Biochemist: The target is a low molecular weight phosphotyrosine protein phosphatase from Hydroidolina, with this sequence: MVEKSVLFVCLGNICRSTMAEAVFRHIISTRSDLQCWKVDSCGTSYYNNGNDPDYRTLDTLRMHGINSYTHKARQISKLDFDRFKWIFVMDSSNYKTVKSLLPKSSNNNLFLLRFYDPDKEEVNPSIIDPYDNGRDCFELCYQQCLKSINNFLAKEFN

The starting design is an 85-residue minibinder: QRKTTLEDLLRMVAESGSPDAAEMERLLRRLGELYERIKAGQATEADRREALEIRDRLRRLFREAFEDESDIYLNSYIAANPVRR

Where does it sit?

Structural biologist: Its fourth helix lies across a hydrophobic patch formed by the target's Tyr95, Phe111, Leu112, Phe115 and Tyr116. Its third helix meets a polar stretch from target Ser105 to Asn109, and the target's Lys85, Lys99, Lys155 and Glu156 line the edges. Every structure and outcome here is a computer prediction, not a measurement.

Biochemist: Is the R84A candidate expected to keep, gain or lose binding?

Structural biologist: Likely to gain. Arg84, in the binder's tail, rests against target Asn158. Alanine touches both Glu156 and Asn158 and makes a backbone hydrogen bond with target Lys155, which also gains bonds to binder Ala79 and Ala80. A few contacts go elsewhere, but the smaller side chain may let the tail settle closer. This becomes the parent, on which further mutations are made.

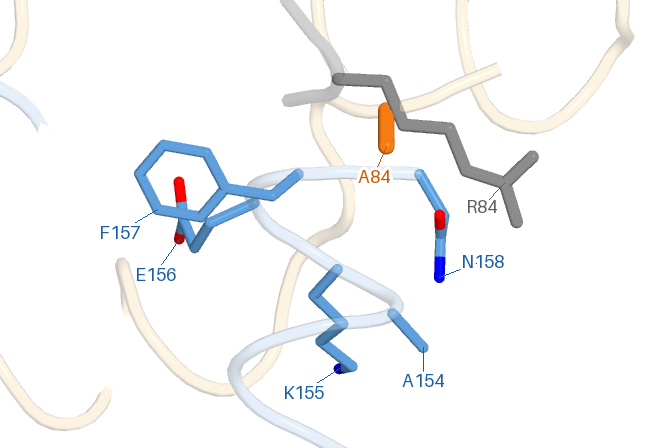
R84A beside target Lys155, Glu156 and Asn158, with the old side chain gray, the new one orange and target residues blue. Dashes in these pictures mark polar contacts in a single prediction; some don't hold up in repeat predictions, and the text doesn't count them.

Biochemist: R60M, F66Y and A79E together: keep or toss?

Structural biologist: Toss; predicted binding worsens sharply, and no reliable pose emerges. In the parent, Arg60 hydrogen-bonds to target Asn107, Phe66's backbone bonds to target Lys99, and Ala79 nestles against target Phe111, Phe115 and Tyr116. A carboxylate among those rings is a plausible culprit, though the mutations aren't separated.

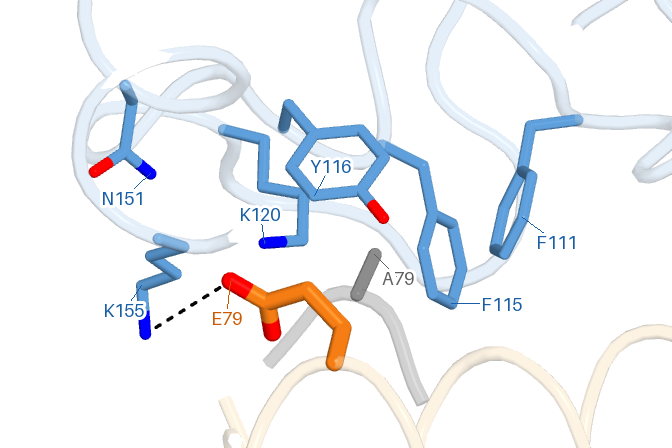
A79E with target Phe111, Phe115, Tyr116 and Lys155.

Biochemist: How does N75D change affinity?

Structural biologist: Probably lowers it. Binder Asn75 hydrogen-bonds to target Tyr95 and the backbone of Leu110. Aspartate loses both bonds while staying against target Phe111 and Phe115, and binder Ala79 loses contacts too. I suspect that burying a negative charge beside those rings is costly.

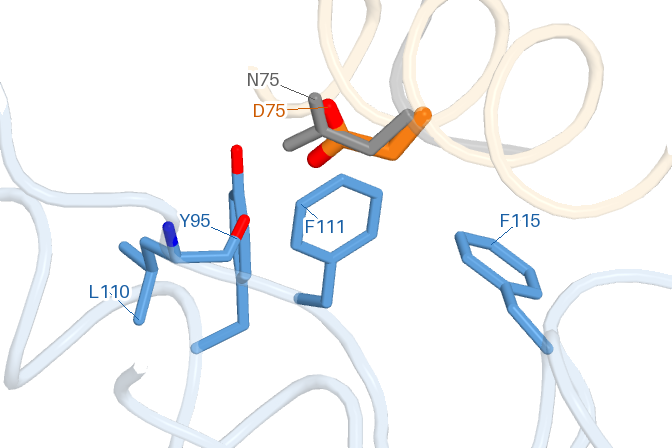
N75D among target Tyr95, Leu110, Phe111 and Phe115.

Biochemist: Should D71W keep, gain or lose binding?

Structural biologist: Likely to lose a great deal. Binder Asp71 makes a hydrogen bond to target Tyr95 and a salt bridge with target Lys99. Tryptophan cannot form that salt bridge and needs much more room, which may be why the candidate can't be placed with confidence.

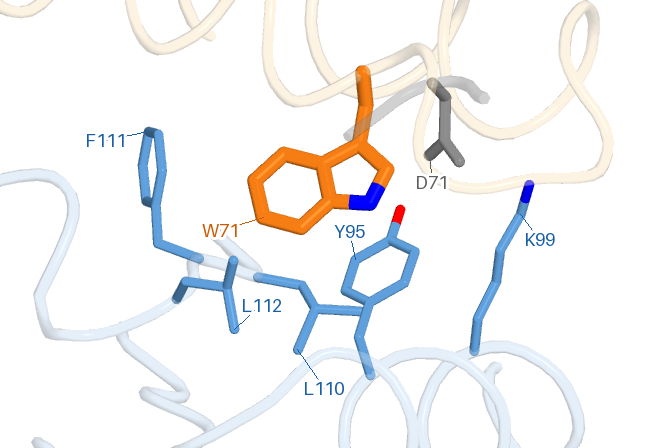
D71W near target Tyr95, Lys99 and Leu112.

Biochemist: E69K, I72T and S76V: keep or toss, for binding?

Structural biologist: Toss; it is predicted to be far worse, with no dependable pose. The parent's Ile72 sits against target Tyr95, Leu112 and Phe115, and its Ser76 touches Phe115. Binder Glu69 only grazes target Lys96 and Lys99. Threonine could weaken the hydrophobic contact and lysine could repel those lysines, but I can't apportion the blame.

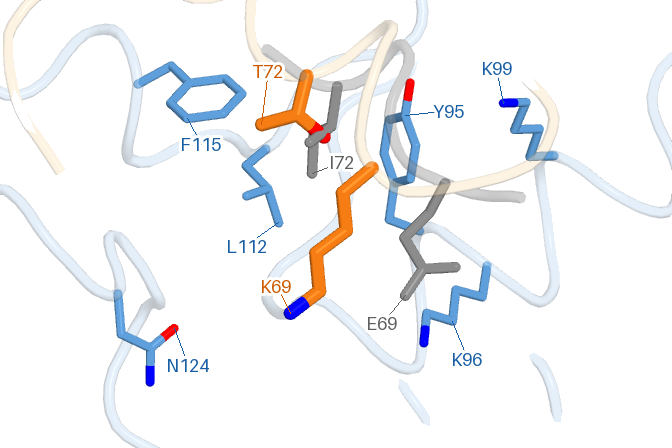
I72T and E69K with target Tyr95, Lys96, Lys99, Leu112 and Phe115.

Biochemist: What do I72E, N75I and I78Y do to affinity?

Structural biologist: Probably lower it severely. All three positions face the hydrophobic patch, with binder Ile78 leaning on target Phe111. This candidate puts a charge at 72, removes the hydrogen-bonding amide at 75 and adds bulk at 78. Any could contribute, and the modelled complex is too uncertain to show which.

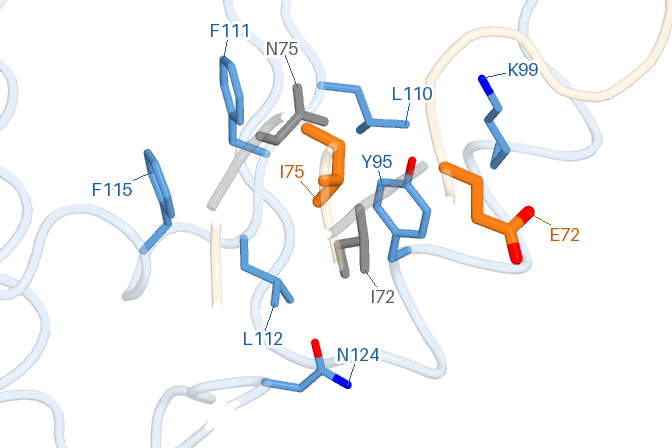
I72E and N75I with target Tyr95, Phe111, Leu112 and Phe115.

Biochemist: With R55I, D56E and V83L, is binding kept, gained or lost?

Structural biologist: Likely lost, by a wide margin, with no trustworthy pose. Binder Arg55 forms a salt bridge with target Glu156, whereas binder Asp56 hardly reaches the target and Val83 bonds to target Lys155 through its backbone. Losing the salt bridge is a reasonable explanation, though it isn't tested alone.

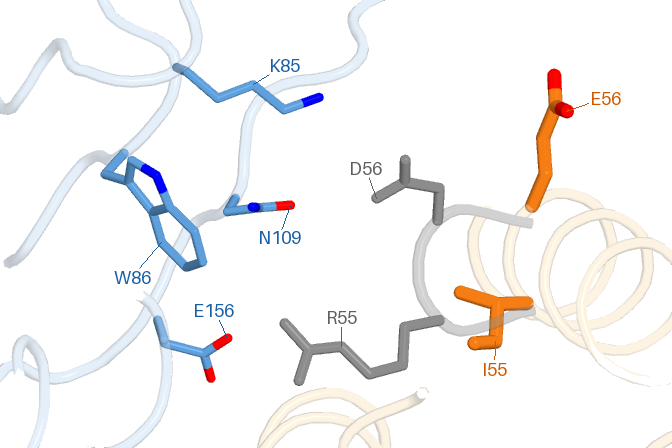
R55I and D56E beside target Lys85, Trp86, Asn109 and Glu156.

Biochemist: Keep or toss R55N, A84V and R85S?

Structural biologist: Toss; computed binding falls steeply, and the placement is again uncertain. Asparagine cannot replace the salt bridge to target Glu156, and valine may crowd the tail near target Lys155. Binder Arg85 has little contact to lose. Both candidates lacking Arg55 fare badly, which is suggestive, but each carries other mutations.

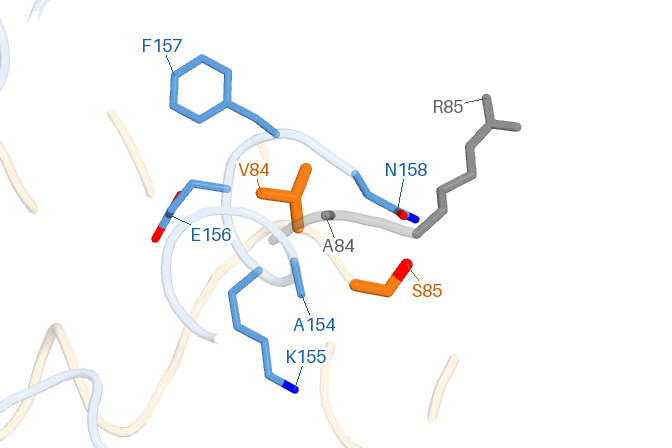
A84V and R85S near target Lys155, Glu156 and Asn158.

Biochemist: How does D68M affect affinity?

Structural biologist: Probably lowers it greatly, leaving no convincing pose. Binder Asp68, in the loop before the fourth helix, makes a backbone hydrogen bond to target Lys99. Methionine could make that too, so the contacts don't explain the loss. Aspartate often stabilizes the start of a helix, and might do so here.

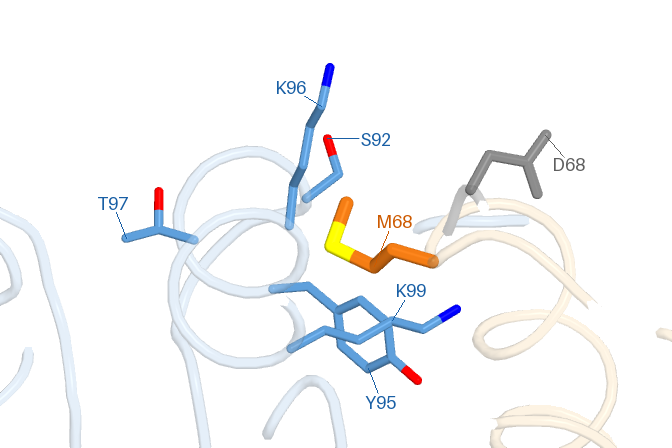
D68M laid onto the parent's pose, with target Tyr95, Lys96 and Lys99.

Biochemist: Is I72L with N75T expected to keep, gain or lose binding?

Structural biologist: Likely to gain. Leucine retains the contacts with target Tyr95, Leu112 and Phe115. Threonine stays against target Phe111 and Phe115 but gives up asparagine's hydrogen bonds, so those appear dispensable, and charge looks the better explanation for N75D. The pair may fit the patch more snugly, though neither earns the credit alone. This is the new parent.

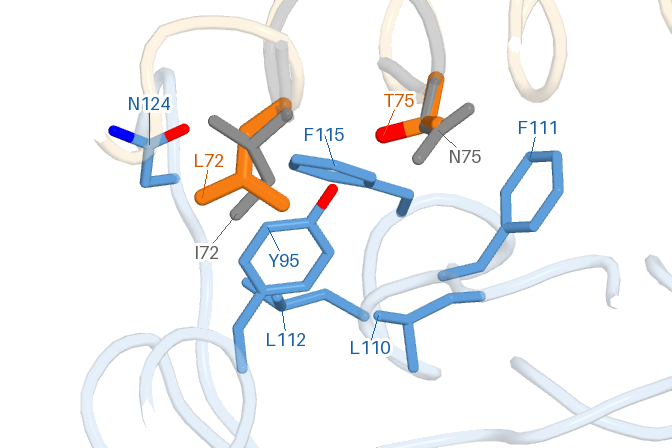
I72L and N75T with target Tyr95, Phe111, Leu112 and Phe115.

Biochemist: D56L plus R63Q: keep or toss?

Structural biologist: Toss; predicted binding is much weaker, without a credible pose. Binder Arg63 lies against target Leu102 and hydrogen-bonds to both the side chain and backbone of target Ser106. The shorter, neutral glutamine may not manage that. Leucine at 56 also removes a negative charge near target Lys85, so either mutation could matter.

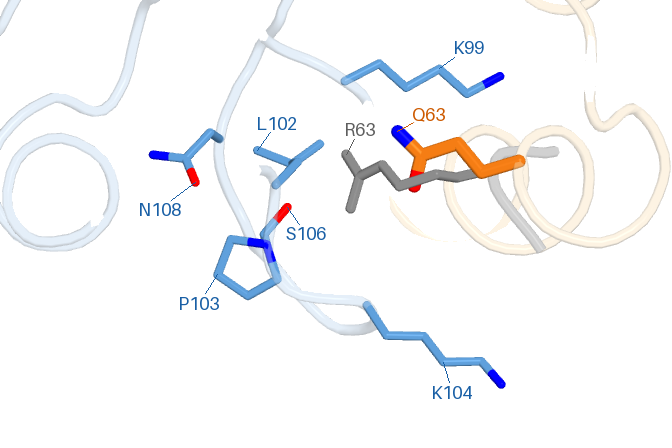
R63Q beside target Leu102, Ser106 and Asn108.

Biochemist: How do D56E, R59I and S76R change affinity?

Structural biologist: Probably raise it a great deal. The longer Glu56 reaches target Lys85 to form a salt bridge. Binder Arg59 hydrogen-bonds to target Asn109 but holds a positive charge near that same lysine; isoleucine gives up the bond, removes the charge and meets target Phe111. Arg76 keeps serine's contact with target Phe115 and extends to target Val123, hydrogen-bonding to its backbone.

All three look helpful, but their shares are unknown, and D56E also appears in an earlier candidate that does badly. All are carried into the new parent.

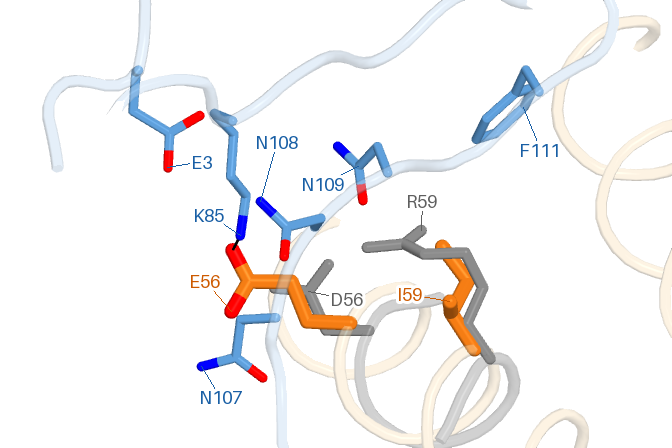
R59I and D56E with target Lys85, Asn109 and Phe111.

Biochemist: Would L6V keep, gain or lose binding?

Structural biologist: Likely to keep it. Position 6 is in the binder's first helix, where neither leucine nor valine makes lasting contact with the target. The parent stays as it is.

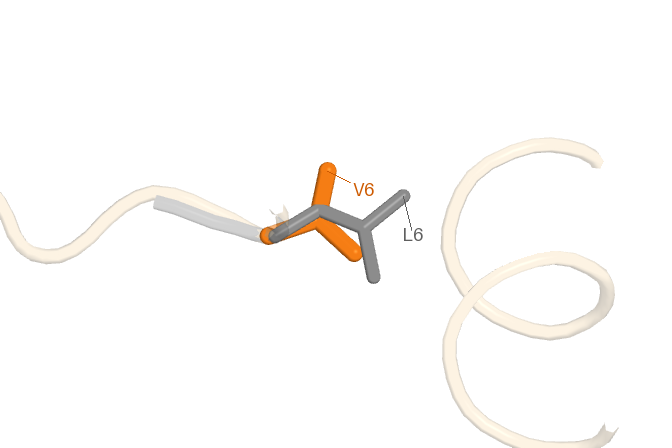
L6V, with no target residue close enough to draw.

Biochemist: L72E: keep or toss?

Structural biologist: Toss; binding is expected to worsen. Glutamate still touches target Tyr95 and Phe115 but loses leucine's contact with target Leu112. This single mutation suggests that position 72 prefers a hydrophobic side chain, consistent with the earlier candidates carrying threonine or glutamate there.

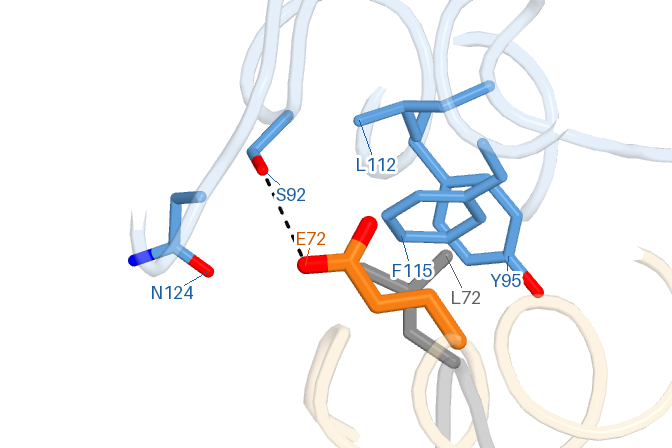
L72E with target Tyr95, Leu112 and Phe115.

Biochemist: What happens to affinity with Q1G and Y77W?

Structural biologist: It probably stays about the same. Binder Gln1 only brushes target Val123, while glycine makes a backbone hydrogen bond with target Glu121. A bond at a potentially mobile chain end may be worth little. Binder position 77 has no stable target contact before or after, and neither mutation is adopted.

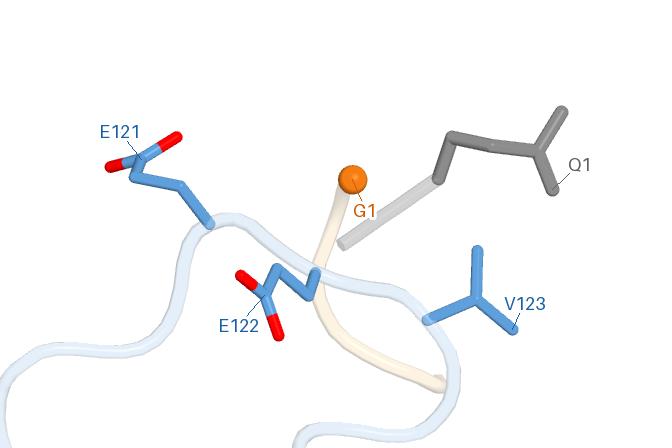
Q1G with the old binder laid onto the new pose, near target Glu121, Glu122 and Val123.

Biochemist: Is M12L expected to keep, gain or lose binding?

Structural biologist: Likely to keep it. This exchanges one hydrophobic side chain for another in the binder's first helix, and neither engages the target consistently. The parent retains methionine.

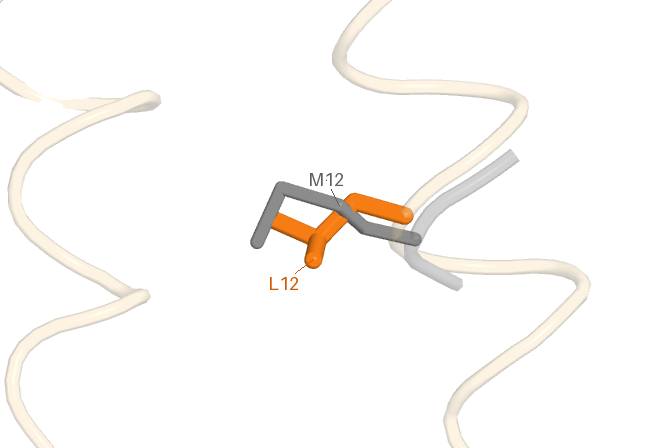
M12L, with no target residue near enough to show.

Biochemist: Y77W by itself: keep or toss?

Structural biologist: Either; predicted binding is essentially unaffected. Although position 77 belongs to the binder's fourth helix, neither ring holds a contact with the target, presumably because it points away from the patch. Tyrosine stays.

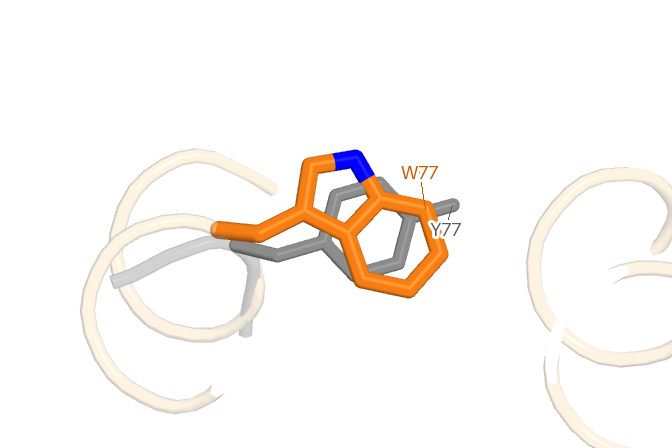
Y77W, with no target residue within drawing range.

Biochemist: How do T4V and A80S change affinity?

Structural biologist: Probably leave it about unchanged. Binder position 4 has no persistent target contact either way. Ser80 loses alanine's backbone hydrogen bond to target Lys155, while binder Val83 picks up a contact with target Glu156, perhaps compensating. The parent is retained.

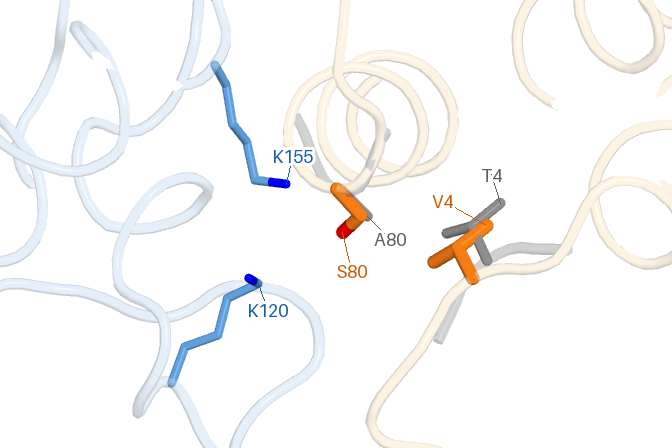
A80S and T4V, with target Lys120 and Lys155.

Biochemist: Which design comes out best overall?

Structural biologist: The one combining R84A, I72L, N75T, D56E, R59I and S76R. It is predicted to bind far better than the starting design, and its interface is modelled with confidence. Its sequence is: QRKTTLEDLLRMVAESGSPDAAEMERLLRRLGELYERIKAGQATEADRREALEIRERLIRLFREAFEDESDLYLTRYIAANPVAR

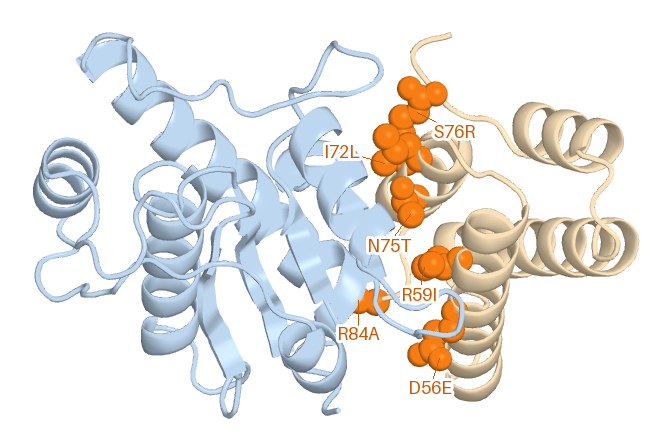
The whole final complex, with the target pale blue, the binder pale orange and side chains that differ from the start as orange spheres.

Biochemist: So what does this target want from a binder?

Structural biologist: The predictions favor uncharged side chains over the target's Tyr95, Phe111, Leu112 and Phe115. The binder supplies aliphatic Ile59, Leu72 and Ile78, with the compact Thr75 and Ala79. At the edge, the long Arg76 spans target Phe115 and Val123.

Around that center, they favor complementary charges: binder Arg55 with target Glu156, binder Glu56 with target Lys85, binder Glu69 with target Lys96, and binder Asp71 with target Lys99. The binder's Arg60 and Arg63 hydrogen-bond to the target loop from Ser106 to Asn108, and a small residue at 84 seems to help the tail's backbone pair with target Lys155.

The clearest things to avoid, judging from single mutations, are a negative charge at 72 or 75, tryptophan in place of Asp71 and methionine in place of Asp68. Combined mutations also argue, less directly, against removing Arg55 or Arg63, or putting a charge at 79.